How can a binder cover exposed hydrocarbon when the carboxylates beside it are costly to strip of water? That is the problem posed by this site on a B box-type domain-containing protein from a Thermoprotei archaeon, where a helix bearing leucine and methionine lies among acidic and aromatic side chains. The binder is a nanobody, numbered sequentially along its chain. All structures are computed, and every statement about binding comes from a prediction of the interface, with nothing measured.

Target: MECEICGNSVKVVNVCKICGRVVCSYDFNKSKNICLACEMALCEICGTYLSIGYCKKCERLICEDCSVKVGAEYICRECMRYDHEKR

Starting nanobody: DVQLVESGGGLVQPGGSLRLSCAASGRISRSDVMGWFRQAPGKEREFVVAILRSVTRYDAVSLEGRFTISRDNAKNTVYLQINSLRPEDTAVYYCASAKRLNFLNARNEDYVDYWGQGTLVTVSS

Structure prediction before any mutation:
């Protein structure tokens, strides 16, 4: 069986709980039970959900729960609160 | 253009420790991949470790618990702490950087965008 990220042959398989990819141990985070592709795409605010884009203000990856859509762009809750408070 | 400057190499005894540093200058983003490769005499350059923000991946050899990568975004510097040094760790250690999407290919040096000059680590008996 081949790892769905790197293509290497694998004997021990890991299944990503988010996307279902079958991956080798290198491409898997055992603490979160997710593959590397999902891990690098996690929201930088909550660390739990996949990001839907980047914050326009700070460029962090943010999920739907941690963002506010302003027109066609996303602003994270932290940047929105700071900007609103004029800090 | 990005410039990577390694430091911290030297001659050490087996069992000793070294902390390698790689200072990055130029146009480097917090979302760029940073990492380390090494090349022992007469061998091909091999992957050691990469970091993207707080996500890290070590090669199987480095998973022996002796190597630790860290990153100081304020100083735009990545570090490699090497403990319990062995003669087989003798190599030139290269700092490397790549774009974010290449983190999935971090073990393949063909995806590296910039290299440092290398810093020599010699472990003598």
């Amino acid at each position: 069986m081949e790892c769905e990220i790197c293509g290497n042959s694998v004997k021990v398989v890991n299944v990503c709980k988010i996307c279902g990819r079958v991956v080798c141990s290198y491409d898997f985070n055992k603490s979160k039970n997710i593959c590397l592709a999902c891990e690098m795409a996690l929201c930088e605010i909550c660390g739990t959900y996949l990001s839907i884009g980047y914050c326009k203000k700070c460029e962090r990856l943010i999920c739907e729960d941690c963002s506010v859509k302003v027109g066609a762009e996303y602003i994270c809750r932290e940047c929105m609160r700071y900007d609103h408070e004029k800090r | 253009d990005v410039q990577l400057v390694e430091s911290g190499g030297g001659l050490v005894q087996p069992g000793g420790s070294l902390r390698l540093s790689c200072a990055a200058s130029g146009r480097i983003s917090r979302s760029d991949v940073m990492g380390w490769f090494r090349q022992a005499p007469g061998k091909e350059r091999e992957f050691v470790v990469a970091i993207l923000r707080s996500v890290t991946r070590y090669d199987a050899v480095s998973l022996e618990g002796r190597f630790t990568i860290s990153r100081d975004n304020a100083k735009n510097t990545v570090y490699l702490q090497i403990n319990s040094l062995r003669p087989e760790d003798t190599a030139v250690y290269y700092c490397a950087s790549a774009k974010r999407l290449n983190f999935l290919n971090a073990r393949n040096e063909d995806y590296v965008d910039y290299w440092g000059q290398g810093t020599l680590v010699t472990v003598s008996s």

At the outset, the binder's Leu52, Phe103 and Leu104 gather around the target's Met40. Binder Arg30 and Arg53 pair with target Glu44, Arg57 pairs with target Glu39, and Arg107 rests on target Tyr26. Each mutant is built from and compared with the reference, the best design so far.

As long as p.Arg107Val is included, the binder is predicted to underperform the reference. The CDR3 arginine lies against the target's Tyr26, whereas with valine no reliable complex emerges. A short, branched side chain probably cannot reach the ring as arginine does.

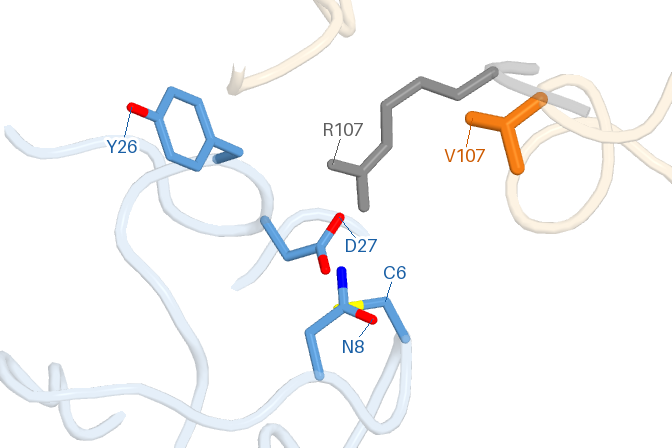
The site of p.Arg107Val near target Cys6, Asn8, Tyr26 and Asp27, with close-ups showing old side chains in gray, new ones in orange and target residues in blue. Each close-up shows one of several predicted models, with close polar atoms joined by dashes; the text follows the consensus of the predictions, so the two can differ.

Under p.Arg100Trp, predicted affinity for the target goes up. This CDR3 arginine has no persistent partner, while tryptophan settles against the target's Met40. A broad indole suits a flexible thioether side chain, and the added burial plausibly explains the gain. This mutant becomes the reference.

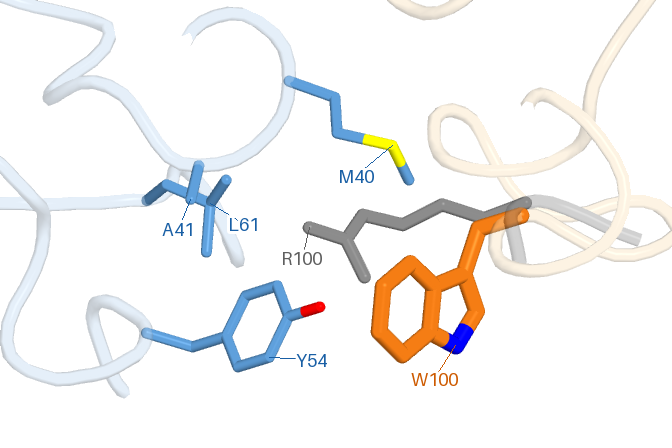
Binder p.Arg100Trp beside target Met40, Ala41, Tyr54 and Leu61.

What p.Arg53His produces is weaker modelled binding. In CDR2, Arg53 forms a salt bridge with the target's Glu44 and a hydrogen bond to its Met40 backbone. Histidine still lies against target Glu44 and Leu61 but makes neither polar bond, presumably because it is shorter and mostly neutral. A new contact from binder Arg30 to target Glu59 does not compensate.

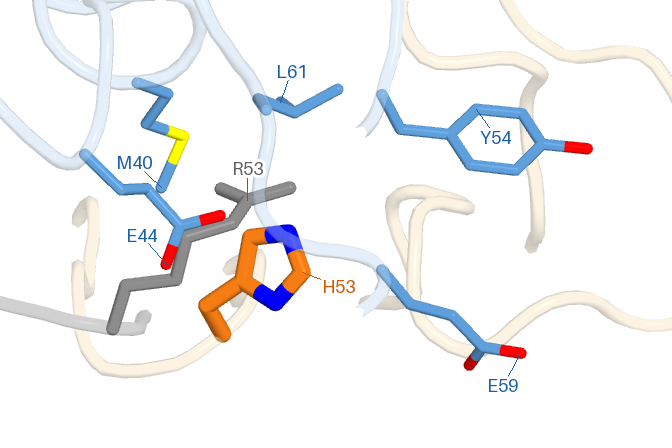
Binder p.Arg53His among target Met40, Glu44, Tyr54, Glu59 and Leu61.

With p.Ser31Arg/p.Arg53Gly/p.Leu101Asp included, the binder is expected to outbind the reference. In CDR1, Ser31 only grazes the target's Tyr54, but Arg31 pairs with its Glu44, hydrogen-bonds to its Glu59 backbone and lies on its Leu61. Gly53 gives up nearly everything the old arginine did, and Asp101 in CDR3 loses a marginal touch on target Met40. Binder Arg30 also gains a backbone hydrogen bond to target Glu59 and rests against Glu59 and Arg60.

Glycine may make room for an arginine arriving from another loop, although no mutation can be credited alone. All three are carried forward.

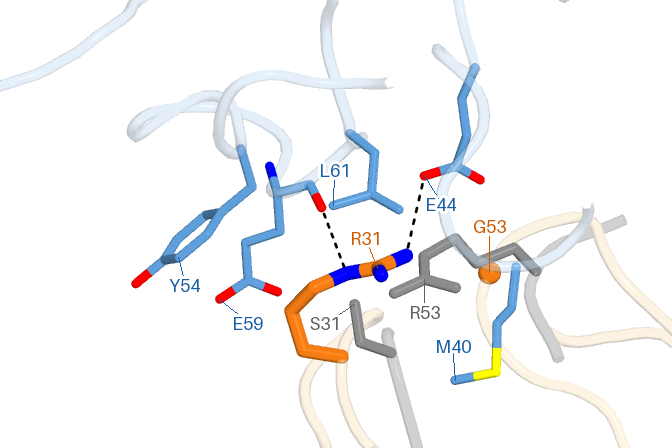
Binder p.Ser31Arg/p.Arg53Gly with target Met40, Glu44, Tyr54, Glu59 and Leu61.

Under p.Arg31Thr, computed affinity falls sharply. The arginine's links to target Glu44, Glu59 and Leu61 give way to a complex that cannot be placed with confidence. Threonine has neither the length nor the charge, which probably matters more now that binder Arg53 is gone.

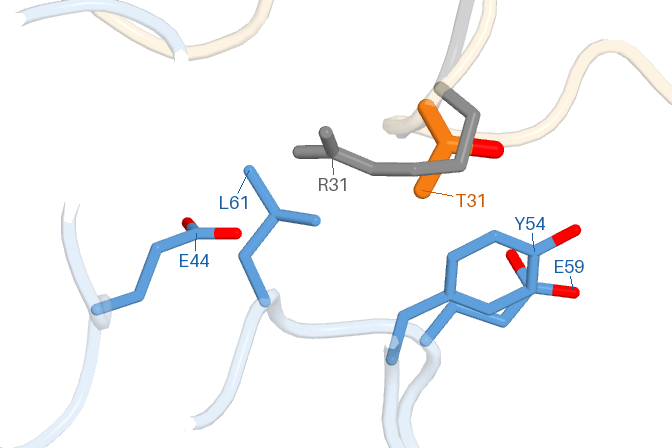
Binder p.Arg31Thr facing target Glu44, Tyr54, Glu59 and Leu61.

What p.Gly53Ser/p.Ser54Gly/p.Leu104Phe produces is much weaker predicted binding. In the reference, binder Gly53 skims the target's Glu44, binder Ser54 hydrogen-bonds to it through side chain and backbone, and Leu104 nestles among target Ile5, Leu36, Ala37 and Met40. The mutant has no dependable binding geometry. Losing the hydroxyl at 54 or crowding either of the other positions could be responsible.

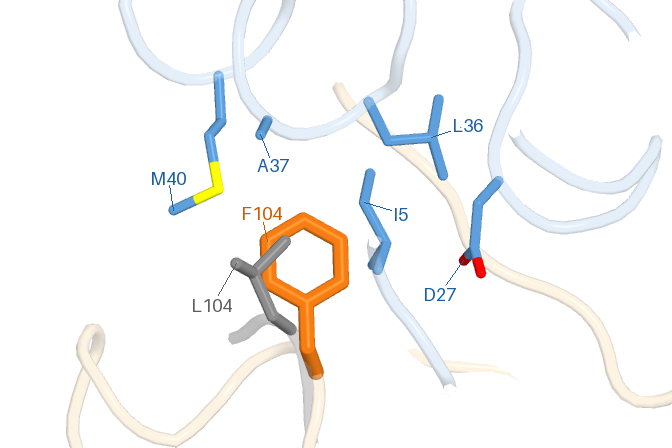
The p.Leu104Phe mutation beside target Ile5, Asp27, Leu36, Ala37 and Met40.

As long as p.Arg57Tyr is present, the binder is expected to fall far short of the reference. This CDR2 arginine pairs with the target's Glu39, hydrogen-bonds to its Tyr26 backbone and lies along Tyr26 and Leu36. With tyrosine, the docking is unresolved. A neutral, rigid ring offers surface but cannot replace the salt bridge, and likely fits the space differently.

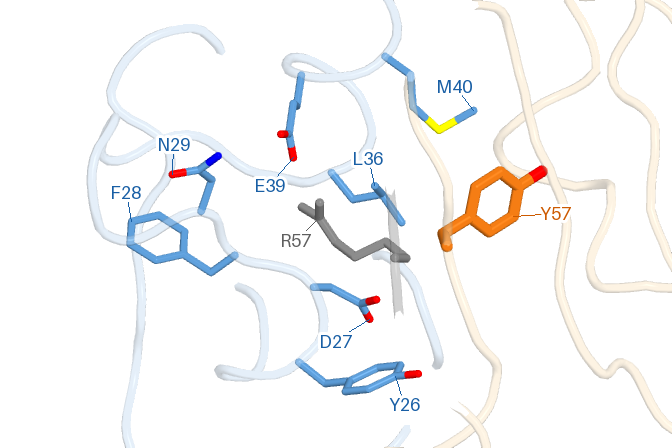
Binder p.Arg57Tyr with target Tyr26, Asp27, Phe28, Asn29, Leu36, Glu39 and Met40.

Under p.Leu104Asn, modelled affinity drops steeply. Leucine at this CDR3 position touches the target's Ile5, Leu36, Ala37 and Met40, while asparagine retains only Ile5. The two are similar in size, so polarity is the likely cause: an amide gives up water here and finds little to bond with.

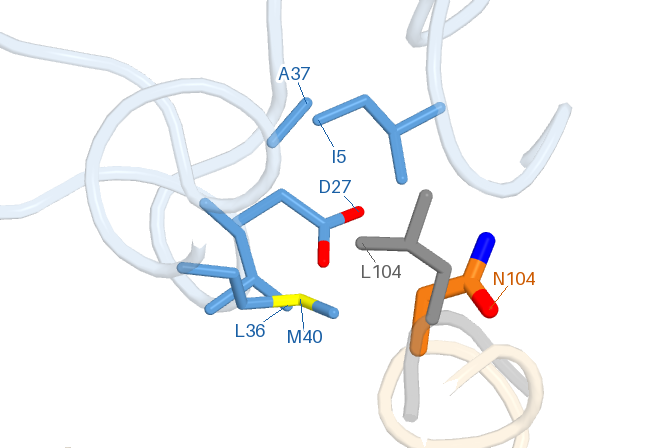
Binder p.Leu104Asn against target Ile5, Asp27, Leu36, Ala37 and Met40.

What p.Arg107Lys produces is a large loss of predicted binding. Lysine keeps the charge but only brushes the target's Tyr26. Binder Arg57 gains a salt bridge to target Asp27, while Arg31 leaves target Glu44 and Leu61, and Arg30 loses its backbone bond to target Glu59. Charge alone appears insufficient, perhaps because a flat guanidinium lies on a ring better than an ammonium does.

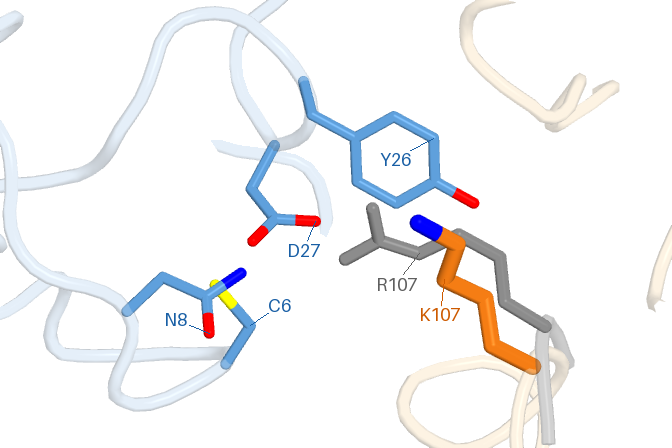
Binder p.Arg107Lys near target Cys6, Asn8, Tyr26 and Asp27.

With p.Arg27Asn included, the binder is predicted to trail the reference. The CDR1 arginine forms a salt bridge with the target's Glu59, which the shorter, neutral asparagine does not engage. Binder Arg30 also loses its backbone bond to Glu59, and binder Ser54 its bonds to target Glu44, suggesting that the charge helps steady this edge of the interface.

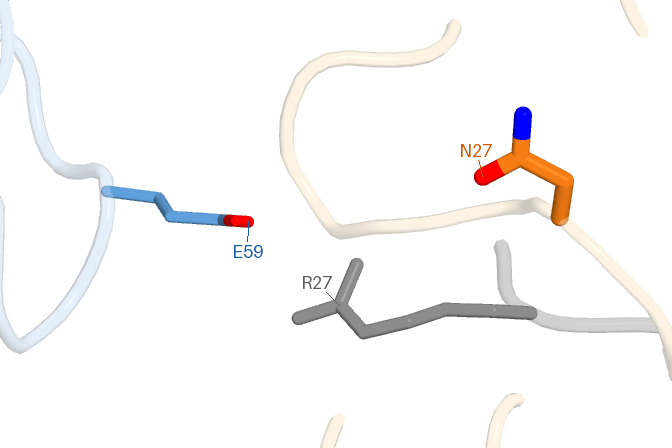
Binder p.Arg27Asn opposite target Glu59.

Under p.Arg31Phe/p.Gly53Val/p.Phe103Ile, computed affinity goes down a long way. The mutations remove Arg31 from target Glu44, Glu59 and Leu61, add bulk at position 53 beside Glu44, and shrink the CDR3 side chain covering target Leu36 and Met40. No trustworthy arrangement results. Hydrocarbon is a poor partner for a carboxylate, but the individual costs cannot be separated.

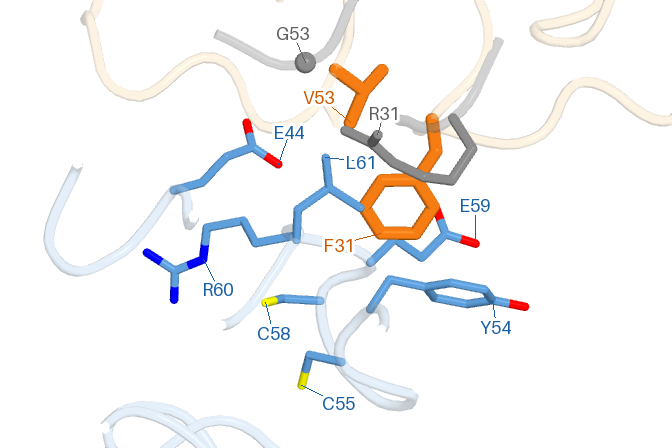
Binder p.Arg31Phe/p.Gly53Val, laid onto the earlier design's pose, with target Glu44, Tyr54, Cys55, Cys58, Glu59, Arg60 and Leu61.

What p.Trp100Arg produces is tighter predicted binding. The restored arginine keeps tryptophan's contact with the target's Met40 and adds a hydrogen bond to its backbone. This outcome comes despite binder Arg31 leaving target Glu44 and Leu61, and Arg30 losing its backbone bond to target Glu59.

Arg100 had no steady partner while Arg53 was bonded to the Met40 backbone. Removing Arg53 may have opened that role, which would explain the reversed preference. The reversion is kept as the new reference.

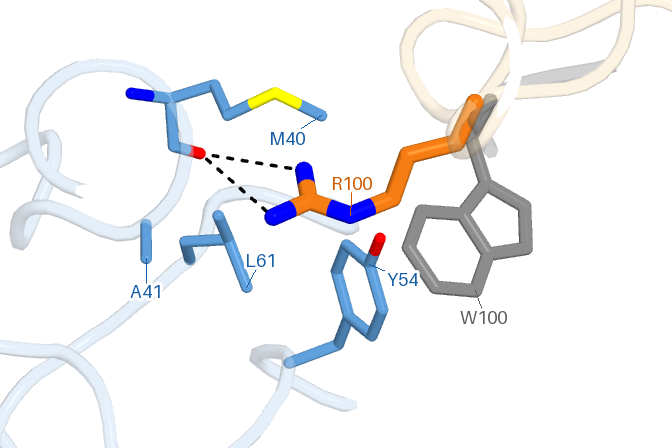
Binder p.Trp100Arg beside target Met40, Ala41, Tyr54 and Leu61.

As long as p.Arg107Tyr is included, the binder is expected to do much worse than the reference. Tyrosine abandons the target's Tyr26 and merely grazes its Cys6. Binder Arg57 also leaves target Tyr26 and Glu39, pairing with Asp27 instead. A flat side chain is seemingly not enough, and position 107 may help hold Arg57 in place.

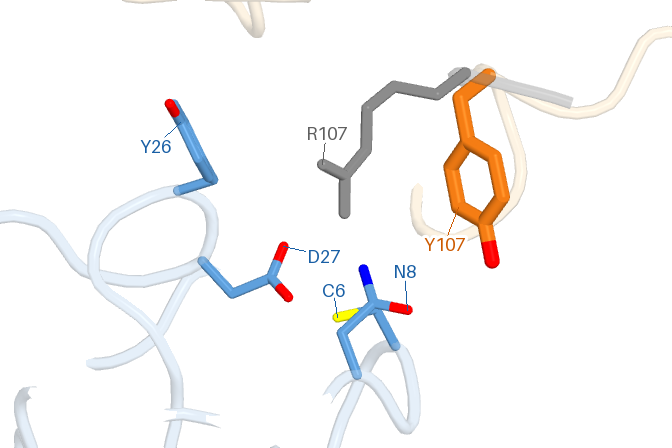
Binder p.Arg107Tyr near target Cys6, Asn8, Tyr26 and Asp27.

Under p.Arg30Ile, modelled affinity declines. Isoleucine preserves this CDR1 position's contact with the target's Glu59 and Arg60 but forfeits the salt bridge to its Glu44. Neighbouring binder Ser29 also loses a hydrogen bond to Glu59. The polar bonds seem to supply something that surface contact alone does not.

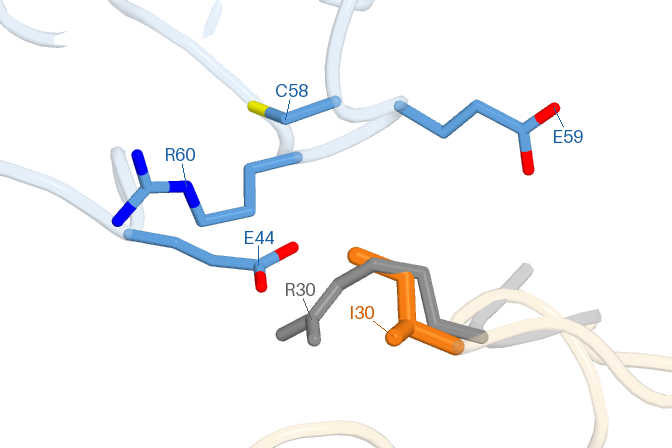
Binder p.Arg30Ile with target Glu44, Cys58, Glu59 and Arg60.

What p.Thr56Ile produces is essentially unaltered predicted binding. Neither side chain at this CDR2 position engages the target persistently, so the extra hydrocarbon probably has nothing to bury against. The reference keeps threonine.

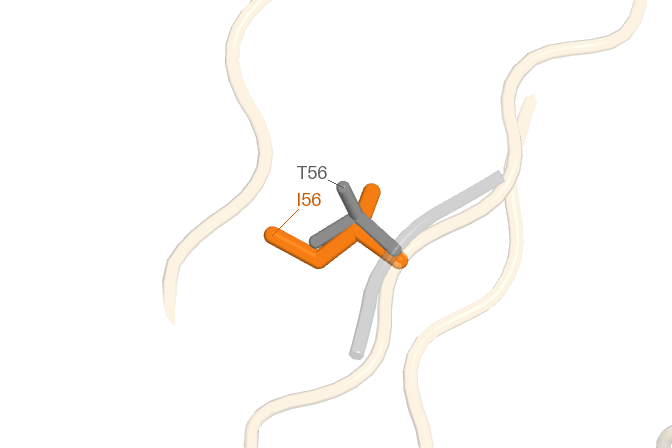
Binder p.Thr56Ile, with no target residue close enough to draw.

With p.Arg107Met included, the binder is predicted to lag far behind the reference. Methionine holds neither the target's Tyr26 nor any other partner, and binder Arg57 again trades target Tyr26 and Glu39 for Asp27. Taken with valine, lysine and tyrosine, this suggests that the position needs reach, charge and a planar end together.

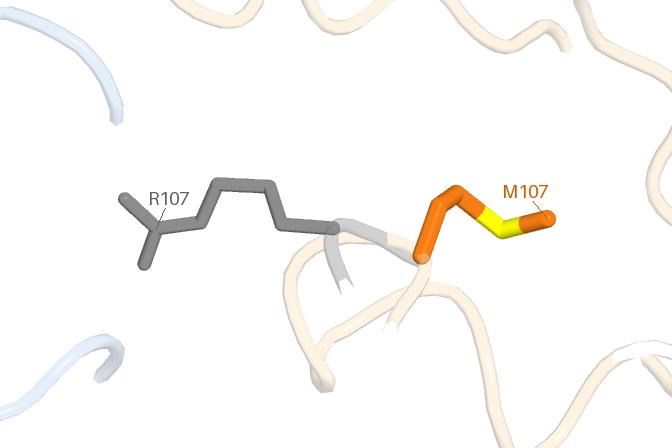
The site of p.Arg107Met, with the old binder laid onto the new pose and no target residue close enough to draw.

Under p.Tyr58Asp/p.Phe103Leu/p.Leu104Pro, computed affinity goes down. Binder Asp58 in CDR2 skims the target's Tyr26, as tyrosine did. Leu103 keeps target Leu36 and gains a backbone hydrogen bond to Tyr26 but loses Met40. Pro104 keeps target Ile5, Leu36 and Met40 but loses Ala37, and binder Arg100 no longer lies against Met40. Thinner coverage of the helix is a plausible cause, though no single mutation is isolated.

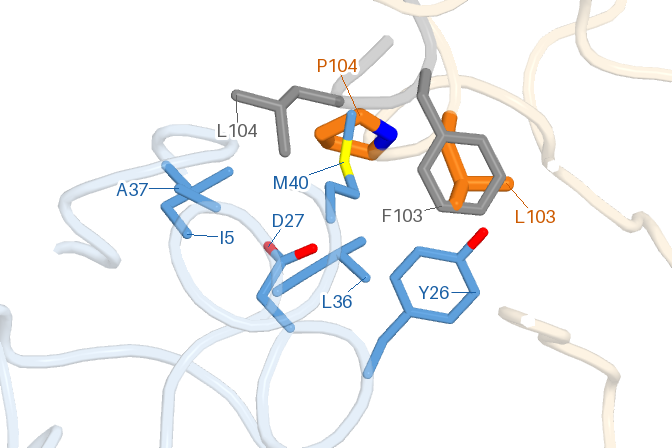
Binder p.Phe103Leu/p.Leu104Pro with target Ile5, Tyr26, Asp27, Leu36, Ala37 and Met40.

The best design overall is the one obtained by restoring Arg100. It differs from the start by p.Ser31Arg/p.Arg53Gly/p.Leu101Asp and is predicted to bind far better, with a confidently modelled interface.

Final nanobody: DVQLVESGGGLVQPGGSLRLSCAASGRISRRDVMGWFRQAPGKEREFVVAILGSVTRYDAVSLEGRFTISRDNAKNTVYLQINSLRPEDTAVYYCASAKRDNFLNARNEDYVDYWGQGTLVTVSS

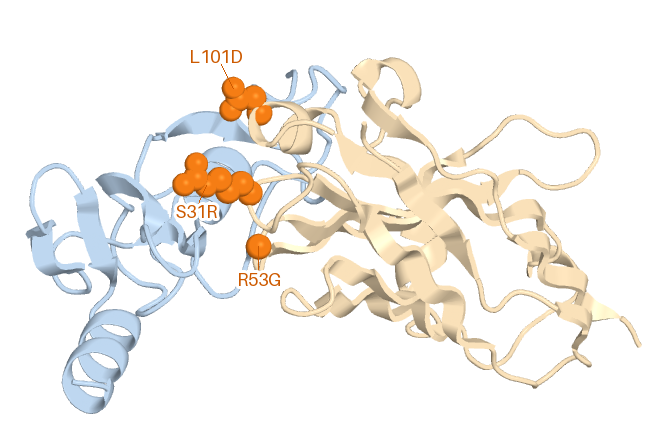
The whole final complex, with the target in pale blue, the binder in pale orange and side chains that differ from the start as orange spheres.

For this target, the predictions favor a nonpolar centre bordered by well-placed arginines. Binder Leu52, Phe103 and Leu104 cover the target's Met40, with Leu104 also reaching Ile5, Leu36 and Ala37. On one side, binder Arg57 joins target Glu39 to the Tyr26 backbone, and Arg107 lies on Tyr26. On the other, binder Arg30 pairs with target Glu44 and Ser29 bonds to target Glu59. With glycine at 53, arginine is preferred at 100, where it bonds to the target's Met40 backbone. Arginine is also favored at binder positions 27 and 31, although their salt bridges do not persist in the final model, where Arg31 rests on target Tyr54.

The predictions argue against a polar side chain at 104, against removing charge near the target's glutamates without supplying it from elsewhere, and against every replacement tried for Arg107, even lysine. Added hydrocarbon at 56 brings no expected benefit. Positions 31, 53 and 100 are best judged together, since they appear to share the same stretch of target surface.